The target is a gas vesicle protein. The antibody Fv binder is modelled against a largely helical site on it, where exposed leucines lie among arginines and glutamates.

Target sequence: MGLVTEIVALPVAPFRGIAWVLDKVVRAAEQEYYDPGPVQEALADLERKRQEGHVDEEEFEQREQALLQRLEEIRIYRLSQAGPDGT

Starting antibody: VH: QVQLQESGPGLVAPSQSLSITCTVSGFSLTSYNVNWVRQPPGKGLEWLGMILTGGGTLYNSALKSRLSISKDNSKSQVFLKMNSLHTDDTARYYCARDSGKGFDYWGQGTTVTVSS VL: DIVLTQSPASLSASVGETVTITCRASGNLYYFVAWYQQKQGKSPQLLVYYANKLADGVPSRFSGSGSGTQYSLKINSLQPDDFGSYYCQHDDAPITFGGGTKLEIK

Folding the sequences together gives this model.
């Protein structure tokens, strides 16, 4: 019952901890979304299908263009993350 | 008609600073990254650094402490500054546009000689 | 840092021959590879981007290939105008060029 006048002073550190956790989650998601490995695998798979005759040239070009466009987005992101801190 | 043109000092003494201006036309610096590349006489290409559309910069890690790249979007100019010059910095200096599909347009380059 | 090693460093070939220039990397390049041609006294010109896509206006006798740590530029049916130097490039951070290959036509 004696809680009527008690003020709980939360330290600023818990709010920094919440922001730090949210930043780590966002960064992990960005790393997965901008990983070039899956796009490289998809390009290799598409080339294999072309050589096996499972896609025609028009379908190959459309799908390849989409994957290359995705690589371009990934490259731009990765360059922006290498910023002034380098490496 | 995309064009890039470098303008530099020609001859610079060792230990001084180099400043080169890349003037571009036919595209906006808010839409394309610009790179700096140099080529010593008789040798290969060496990437120096780039400035992104948003103004962020990346540098060759071996030269990072001596390099600074900036731009003025309204003047269509990109600037390269290199401090503490050595004679080994003698080269032809290029700026090149990057659309995300390689360096598709290059300037003619400007020769900088570092000599006493 | 990624190191690109081009081979051969120099090459002589006859008109009509097919040649291949190789670029080996110290790490995975993930198709972020470009190739450039530089004729004597001129600026470099883009030939290939994303390992195997021809830049606009580049003749189809040029082709790029490769994956992972090894990439190649192939020139079919060599023409007199093809002499000069060729450079591979890692077109992603860290950006770097190969040492170059000088092609002489006989």
């Amino acid at each position: 019952m004696g809680l009527v006048t008690e003020i709980v002073a939360l330290p600023v550190a818990p709010f920094r901890g919440i922001a730090w956790v949210l930043d780590k989650v966002v960064r992990a998601a960005e790393q997965e979304y901008y990983d070039p490995g899956p796009v490289q695998e998809a390009l290799a798979d598409l080339e294999r299908k072309r050589q096996e005759g499972h896609v025609d040239e028009e379908e190959f070009e459309q799908r390849e263009q989409a994957l290359l466009q995705r690589l371009e987005e990934i490259r731009i992101y990765r360059l922006s993350q290498a910023g002034p801190d380098g490496t | 008609q995309v064009q890039l043109q470098e303008s530099g000092p020609g001859l610079v003494a060792p230990s001084q600073s180099l400043s080169i201006t890349c003037t571009v036309s036919g595209f906006s610096l808010t839409s394309y990254n610009v790179n700096w590349v140099r080529q010593p006489p008789g040798k290969g290409l060496e990437w120096l650094g780039m400035i992104l559309t948003g103004g962020g910069t990346l540098y060759n890690s071996a030269l990072k402490s001596r390099l600074s790249i900036s731009k003025d979007n309204s003047k269509s100019q990109v600037f390269l500054k290199m401090n503490s010059l050595h004679t080994d910095d003698t080269a032809r200096y290029y700026c090149a546009r990057d659309s995300g599909k390689g360096f598709d347009y290059w300037g003619q380059g400007t020769t900088v000689t570092v000599s006493s | 840092d990624i190191v690109l090693t081009q081979s051969p460093a120099s090459l002589s070939a006859s008109v009509g021959e097919t040649v291949t220039i190789t670029c080996r990397a110290s790490g995975n390049l993930y198709y972020f590879v470009a190739w450039y041609q530089q004729k004597q006294g001129k600026s470099p010109q883009l030939l290939v981007y994303y390992a195997n896509k021809l830049a606009d206006g580049v003749p189809s006798r040029f082709s790029g290939s490769g994956s992972g740590t090894q990439y190649s530029l192939k020139i079919n049916s060599l023409q007199p105008d093809d002499f000069g130097s060729y450079y591979c490039q890692h077109d992603d951070a860290p950006i770097t060029f190969g040492g170059g290959t000088k092609l002489e036509i006989k």

Antibody residues are marked HC (heavy chain) or LC (light chain), and unmarked residues belong to the target. Numbering runs sequentially along each chain and follows no antibody scheme. Every structure and outcome here is a computed prediction, with no laboratory measurement behind it. Each design is compared with the parent sequence, meaning the best one so far.

## Design 1: CDR-H2 and CDR-L1

Q: What do HC Leu52Phe, HC Leu58Trp and LC Asn28Arg do together?

A: Predicted binding is weaker, so the parent sequence stays. Originally, HC Leu52 rests against Leu79 and Ser80, HC Leu58 meets Ala82, and LC Asn28 grazes Gln40. The variant cannot be placed reliably on the target. The larger rings may crowd the site, but no single substitution can be blamed.

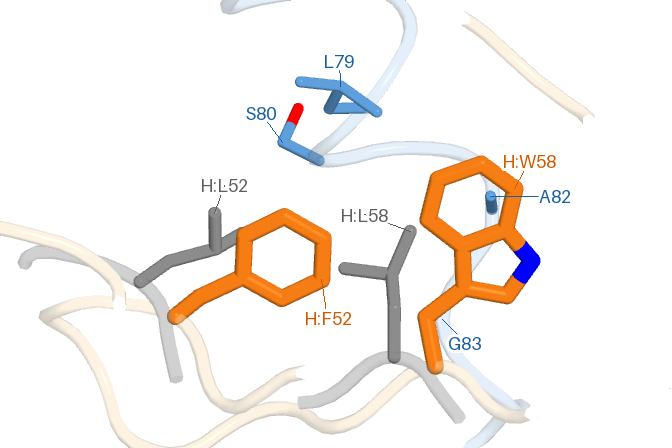
HC Leu58Trp and HC Leu52Phe near Leu79, Ser80 and Ala82, with old side chains gray, new ones orange and target residues blue. Only one of the repeated predictions is pictured each time, with dashes for its possible hydrogen bonds; the text follows the consensus of the predictions, so the two can differ.

## Design 2: CDR-L3

Q: How does LC Asp91Tyr affect the complex?

A: Predicted binding is much stronger, and the substitution is carried forward. LC Asp91 forms a salt bridge and a backbone hydrogen bond with Arg75. Tyrosine keeps the hydrogen bond and trades the charge pairing for packing against that arginine, while LC Tyr50 gains contact with Leu71. Since Arg75 already pairs with HC Asp98, a broad ring may serve it better than another carboxylate, which is costly to bury.

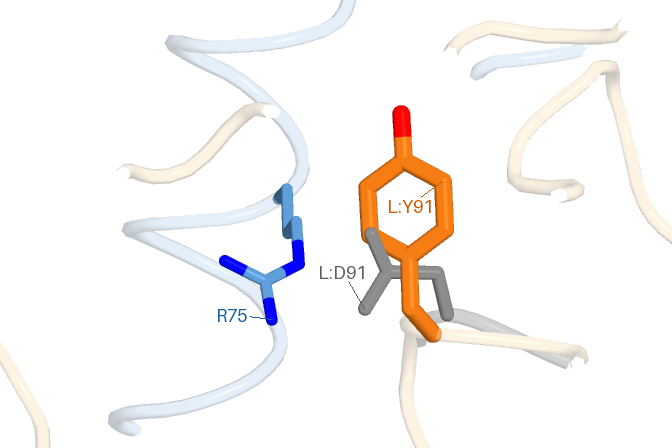
LC Asp91Tyr beside target Arg75.

## Design 3: CDR-H3, CDR-L1 and CDR-L3

Q: What follows from HC Ser99Thr, LC Phe32Tyr and LC Tyr91Leu?

A: Predicted binding is about the same, and none is kept. LC Leu91 retains the backbone hydrogen bond to Arg75 but loses the packing. LC Tyr32 adds contact with Pro36 and a hydrogen bond to the Leu71 backbone, while HC position 99 only brushes Glu72 either way. Gains and losses may cancel.

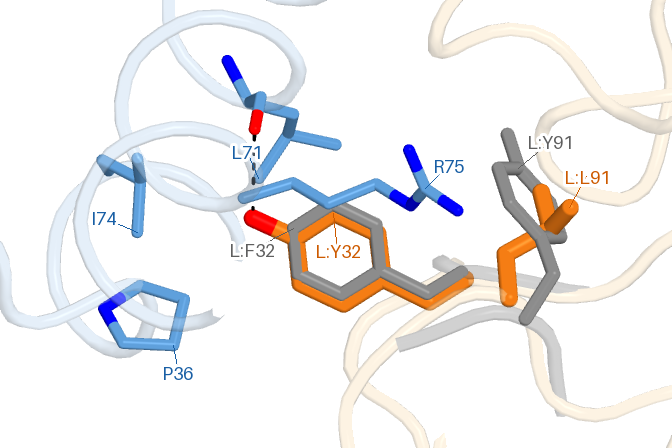
LC Phe32Tyr and LC Tyr91Leu with target Pro36, Leu71 and Arg75.

## Design 4: CDR-L3

Q: What does LC Tyr91Leu do alone?

A: It is predicted to destabilize the complex, so tyrosine stays. Here leucine preserves both the backbone hydrogen bond and the packing with Arg75, and contacts even appear elsewhere. The contacts therefore do not explain the loss.

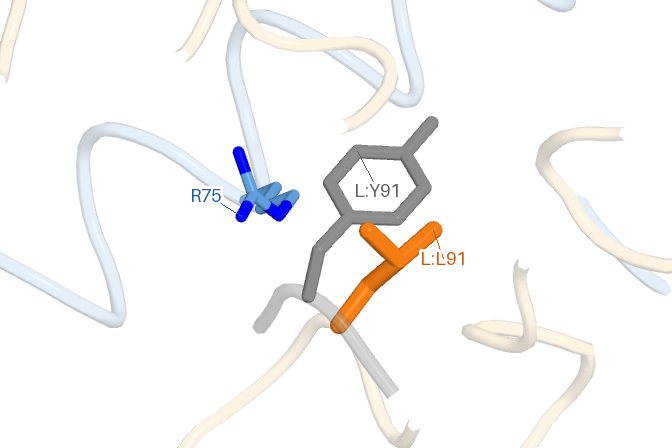
LC Tyr91Leu next to target Arg75.

## Design 5: CDR-H1, CDR-H2 and CDR-L2

Q: How do HC Asn33Lys, HC Met50Trp and LC Asn52His fare?

A: Predicted binding is far weaker, and all are dropped. In the parent sequence, HC Met50 lies against Leu79, HC Asn33 skims Arg75 and Leu79, and LC Asn52 has no steady partner. The variant yields no trustworthy arrangement. Positive charge near Arg75 or excess bulk at Leu79 could be responsible.

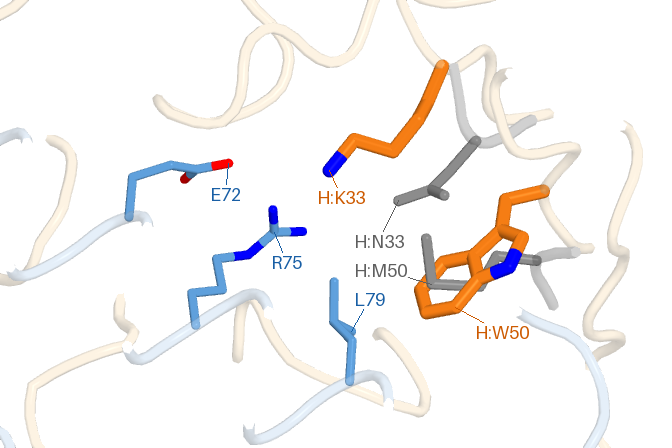
HC Asn33Lys and HC Met50Trp near target Glu72, Arg75 and Leu79.

## Design 6: CDR-H2

Q: What is the effect of HC Gly56Lys?

A: It is predicted to stabilize the complex and joins the parent sequence. Glycine makes no lasting contact, whereas lysine lies along Ser80 and hydrogen-bonds to the backbones of Ser80 and Ala82. Its amine plausibly suits the free carbonyls at this helix end. Farther along, HC Tyr59 gains a backbone-to-backbone hydrogen bond with Pro84, and framework residues HC Ser61 and HC Lys64 meet Asp85.

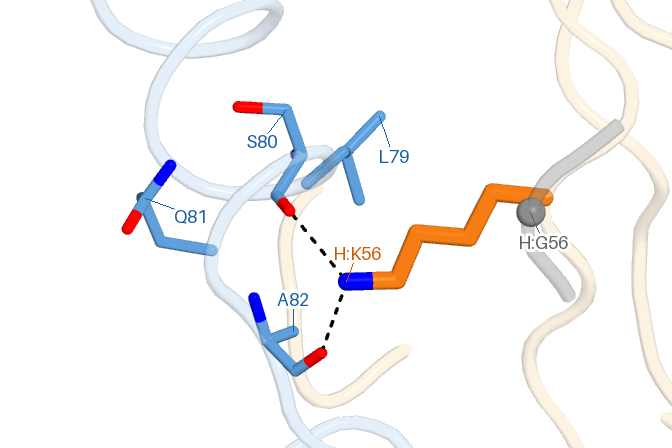
HC Gly56Lys alongside target Leu79, Ser80, Gln81 and Ala82.

## Design 7: CDR-H2 and CDR-L3

Q: What happens with HC Lys56His, HC Leu58Ile and LC Ala93Gly?

A: The set is predicted to destabilize the complex greatly and is discarded. HC His56 lacks lysine's hydrogen bonds, HC Ile58 keeps Leu79 but loses Ala82, and LC Gly93 has even less contact than alanine. The HC Tyr59 bond to Pro84 also disappears. A looser hold around the helix end seems likely, though each substitution's share is unknown.

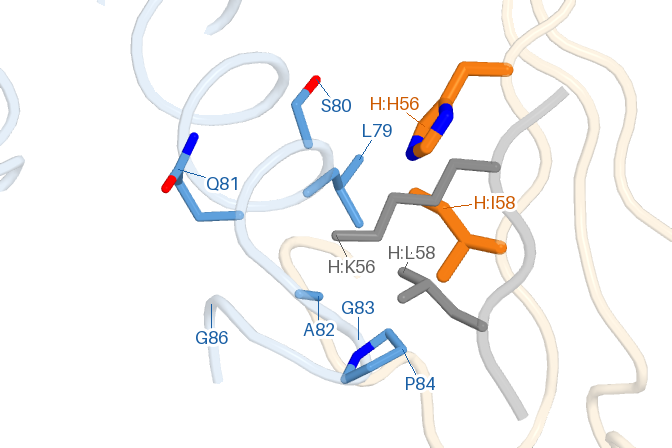
HC Leu58Ile and HC Lys56His with target Leu79, Ser80, Ala82 and Pro84.

## Design 8: CDR-L1 and CDR-L2

Q: How does the complex respond to LC Tyr31Phe, LC Tyr50Leu and LC Lys53Arg?

A: Predicted binding is weaker, so the parent sequence stands. LC Arg53 preserves lysine's salt bridge with Glu64, but LC Phe31 loses Leu43 and LC Leu50 loses Leu68. Poorer coverage of these target leucines may account for the combined result.

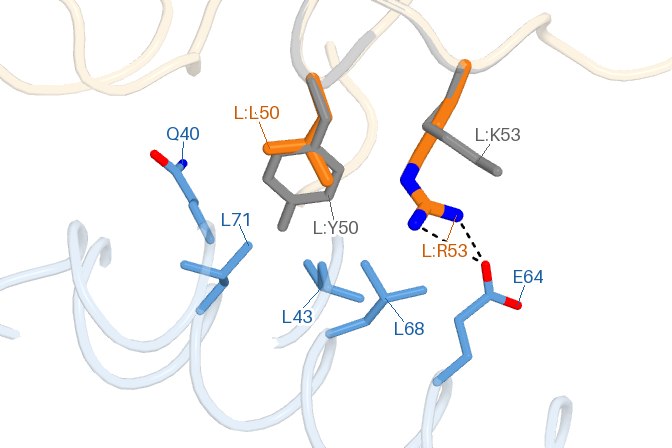
LC Lys53Arg and LC Tyr50Leu near target Glu64, Leu68 and Leu71, with the old binder superimposed on the new pose.

## Design 9: CDR-H3

Q: What does HC Gly100Ser change?

A: Predicted binding hardly moves, and glycine stays. Glycine lightly touches Glu72 and Arg75, while serine settles against Glu72. That closer contact brings no evident benefit.

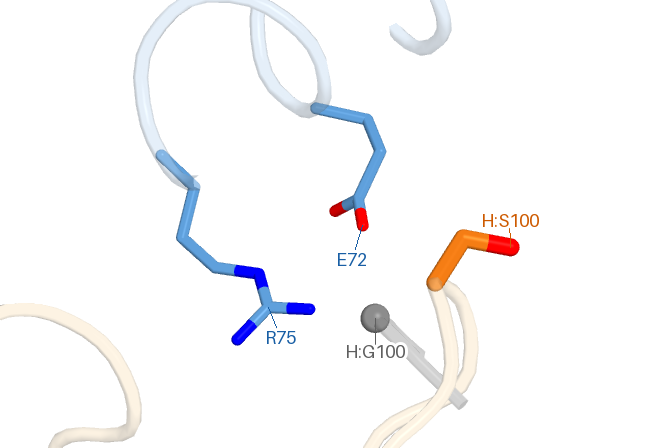
HC Gly100Ser near target Glu72 and Arg75.

## Design 10: CDR-H3, CDR-L1 and CDR-L2

Q: What comes of HC Phe103Trp, LC Leu29Ala and LC Asn52Arg?

A: Predicted binding is stronger, and all three are carried forward. LC Asn52 scarcely reaches Glu64, but the longer, positive arginine forms a salt bridge with it. LC Tyr31 also gains contact with Leu71. The other two positions have no steady target contact before or after, yet they could influence loop shape, so the salt bridge cannot take sole credit.

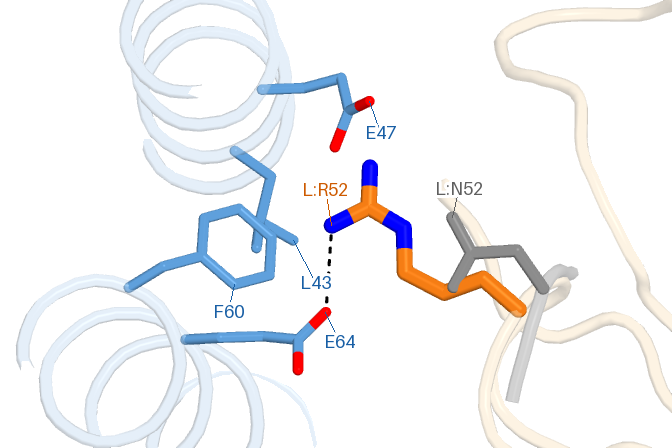
LC Asn52Arg with target Leu43, Glu47, Phe60 and Glu64.

## Design 11: CDR-L1

Q: How does LC Tyr30Glu fare?

A: It is predicted to destabilize the complex and is not kept. Tyrosine covers Pro36, Gly37 and Gln40. Glutamate gains a salt bridge with Arg78 but gives up Gly37, and contacts elsewhere vanish, including the bridge from LC Arg52 to Glu64. A flat ring may suit this patch better than a charge that water can readily solvate.

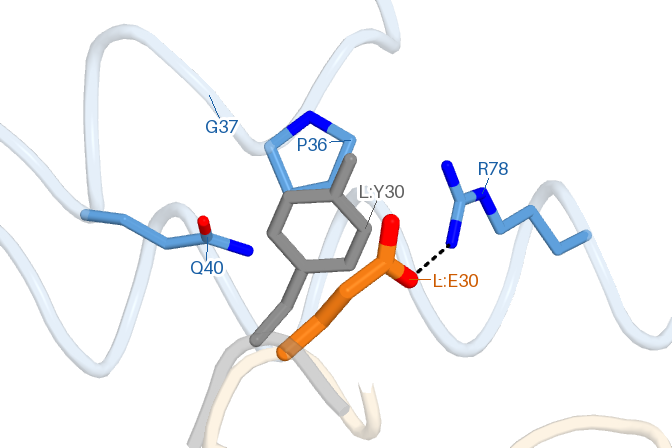
LC Tyr30Glu among target Pro36, Gly37, Gln40 and Arg78.

## Design 12: CDR-L1

Q: What is the result of LC Tyr31Leu?

A: Predicted binding is essentially unchanged, and tyrosine stays. Leucine reaches the same Gln40, Leu43 and Leu71, suggesting that a ring is optional here. LC Phe32 gains Pro36 and LC Gly68 makes a backbone hydrogen bond to Gln40, while the losses include the LC Arg52 salt bridge, which thus appears dispensable in this setting.

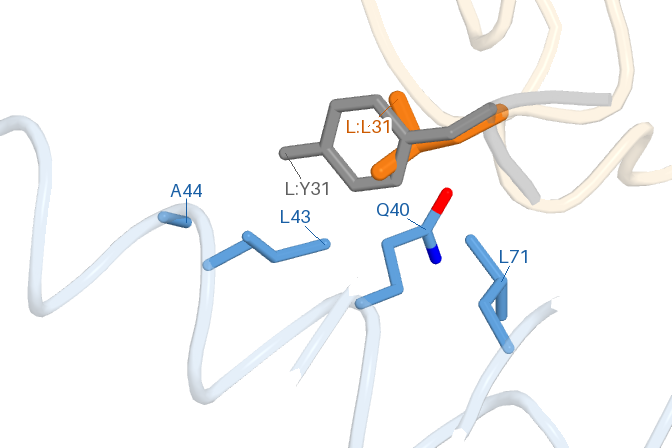
LC Tyr31Leu with target Gln40, Leu43 and Leu71.

## Design 13: CDR-H3

Q: What happens with HC Gly100His?

A: The predicted effect is neutral, so the parent sequence remains. Like serine, histidine turns a glancing contact with Glu72 into a closer one. There seems to be room for a side chain here, but little reward.

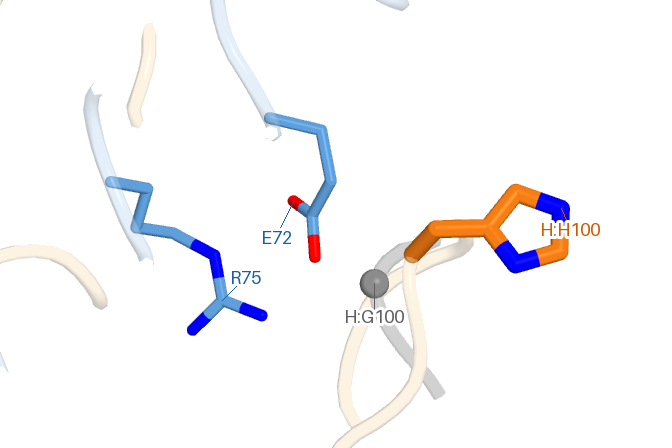
HC Gly100His beside target Glu72 and Arg75.

## Design 14: CDR-H2, CDR-L1 and CDR-L3

Q: What do HC Leu52Met, LC Tyr30Glu and LC Tyr91Phe do in combination?

A: Predicted binding is weaker, and the set is dropped. HC Met52 still meets Leu79, and LC Phe91 keeps tyrosine's interactions with Arg75. LC Glu30 again exchanges Gly37 for a salt bridge with Arg78. It is the likeliest cause, being unfavorable alone, although the other substitutions are not tested separately.

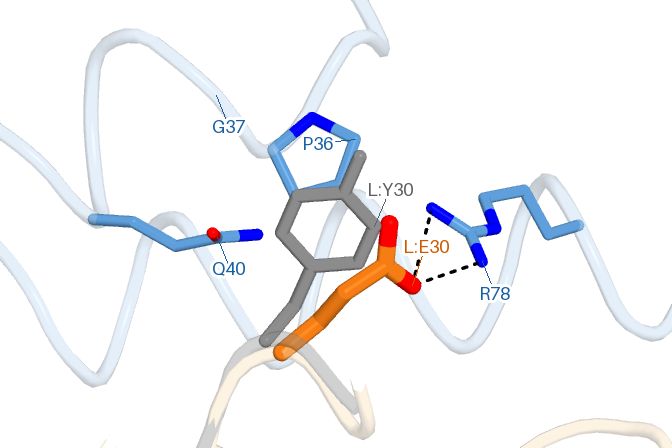
LC Tyr30Glu near target Pro36, Gly37, Gln40 and Arg78.

## Design 15: CDR-L1 and CDR-L3

Q: How do LC Phe32Tyr, LC Tyr91Ala and LC Ala93Gly affect the complex?

A: They leave predicted binding about level and are not adopted. LC Ala91 keeps only the backbone hydrogen bond to Arg75, and LC Gly93, like the alanine it replaces, makes only faint contact. As in design 3, LC Tyr32 bonds to the Leu71 backbone, so its hydroxyl may offset the missing ring at LC position 91.

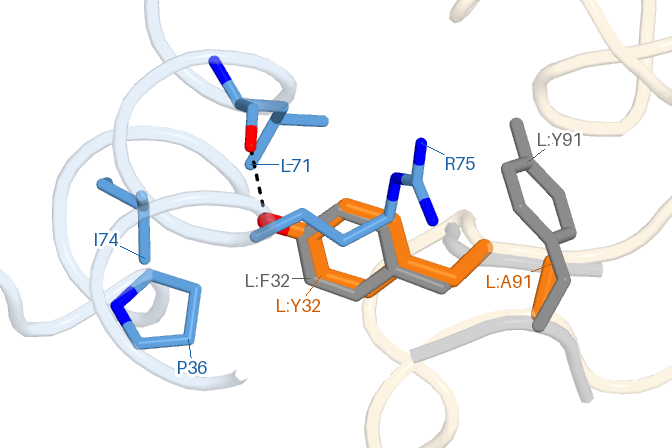
LC Phe32Tyr and LC Tyr91Ala with target Pro36, Leu71 and Arg75.

## Design 16: CDR-L3

Q: What does LC Ala93Thr do?

A: It makes no clear difference to predicted binding, and alanine stays. Threonine firms up marginal contacts with Arg78 and Ala82 and hydrogen-bonds to the Gly86 backbone. That bond may be worth little because the target's tail is probably flexible.

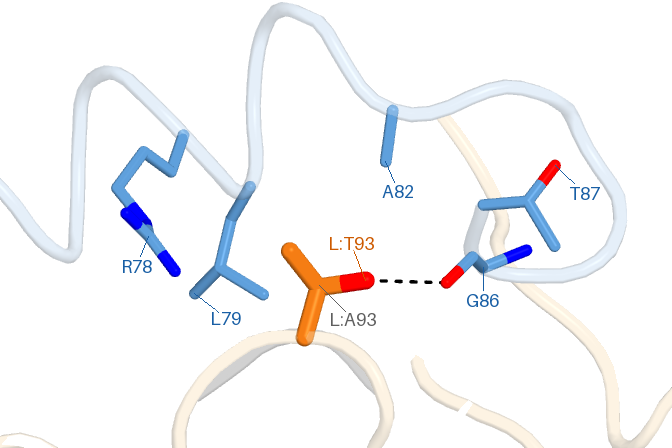
LC Ala93Thr near target Arg78, Ala82 and Gly86.

## Design 17: CDR-L1

Q: What follows from LC Asn28Ile?

A: Predicted binding holds steady, and the parent sequence is retained. Asparagine hydrogen-bonds to Gln40, whereas nonpolar isoleucine merely grazes it. The bond appears to contribute little, perhaps because water can replace it.

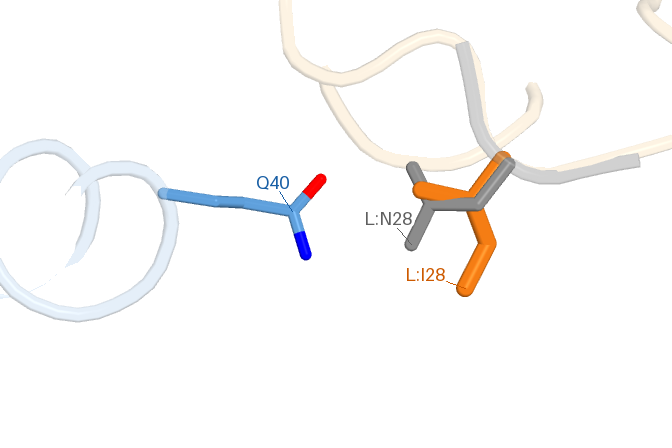
LC Asn28Ile beside target Gln40.

## Design 18: CDR-H2, CDR-H3 and CDR-L3

Q: What is the outcome of HC Lys56Gly, HC Gly100Lys and LC Tyr91Leu?

A: Predicted binding is about the same, and none is carried forward. HC Gly56 loses the bonds to Ser80 and Ala82, and LC Leu91 keeps only its backbone bond to Arg75. Designs 4 and 6 suggest that both substitutions should carry a cost. However, HC Lys100 now lies against the oppositely charged Glu72 and LC Arg52 gains a salt bridge with Glu47, which may compensate.

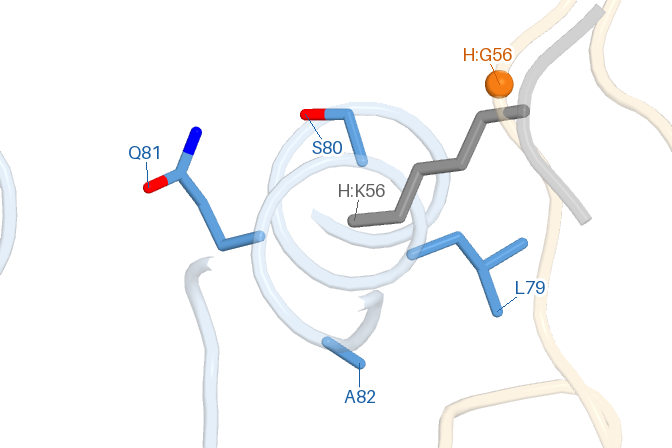
HC Lys56Gly alongside target Leu79, Ser80, Gln81 and Ala82.

## The resulting antibody

Design 10 is the best overall, with predicted binding far stronger than at the start and a confidently modelled interface. It carries HC Gly56Lys, HC Phe103Trp, LC Leu29Ala, LC Asn52Arg and LC Asp91Tyr.

Final sequence: VH: QVQLQESGPGLVAPSQSLSITCTVSGFSLTSYNVNWVRQPPGKGLEWLGMILTGGKTLYNSALKSRLSISKDNSKSQVFLKMNSLHTDDTARYYCARDSGKGWDYWGQGTTVTVSS VL: DIVLTQSPASLSASVGETVTITCRASGNAYYFVAWYQQKQGKSPQLLVYYARKLADGVPSRFSGSGSGTQYSLKINSLQPDDFGSYYCQHYDAPITFGGGTKLEIK

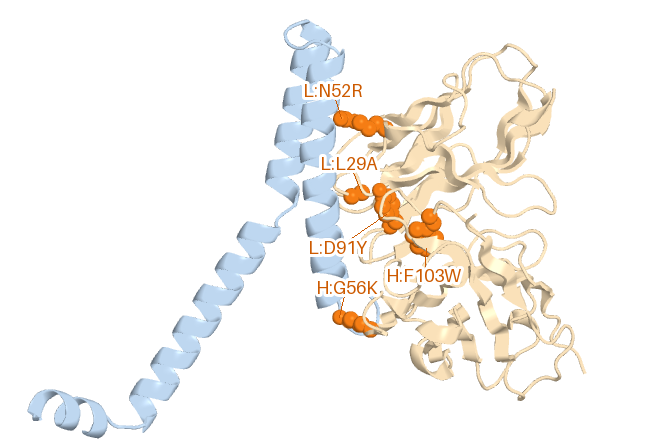
The whole final complex, with the target pale blue, the binder pale orange and side chains that differ from the start as orange spheres.

## What this target wants from a binder

The predictions favor surrounding Arg75 with the charge of HC Asp98 and the rings of LC Phe32 and LC Tyr91, while LC Asp92 pairs with Arg78. At LC position 91, tyrosine is preferred to aspartate or leucine in single substitutions, although smaller residues are tolerated in some combinations. Lysine is favored at HC position 56, where it reaches the backbone of Ser80 and Ala82.

The best model also covers Pro36 and Gly37 with LC Tyr30, and the target's Leu43, Leu68 and Leu71 with LC Tyr31 and LC Tyr50, though leucine serves about as well at LC position 31. Positive LC Arg52 and LC Lys53 face Glu64, and the medium-sized hydrophobic HC Met50 and HC Leu52 meet Leu79.

The predictions argue against glutamate at LC position 30 and aspartate at LC position 91, even though each forms a salt bridge. Bulky aromatics at HC positions 50, 52 and 58 also look risky, as do histidine at HC position 56 with isoleucine at HC position 58, and leucine at LC position 50, but that evidence comes only from combined substitutions. Extra contacts at HC position 100 or LC position 93 bring no predicted gain on their own.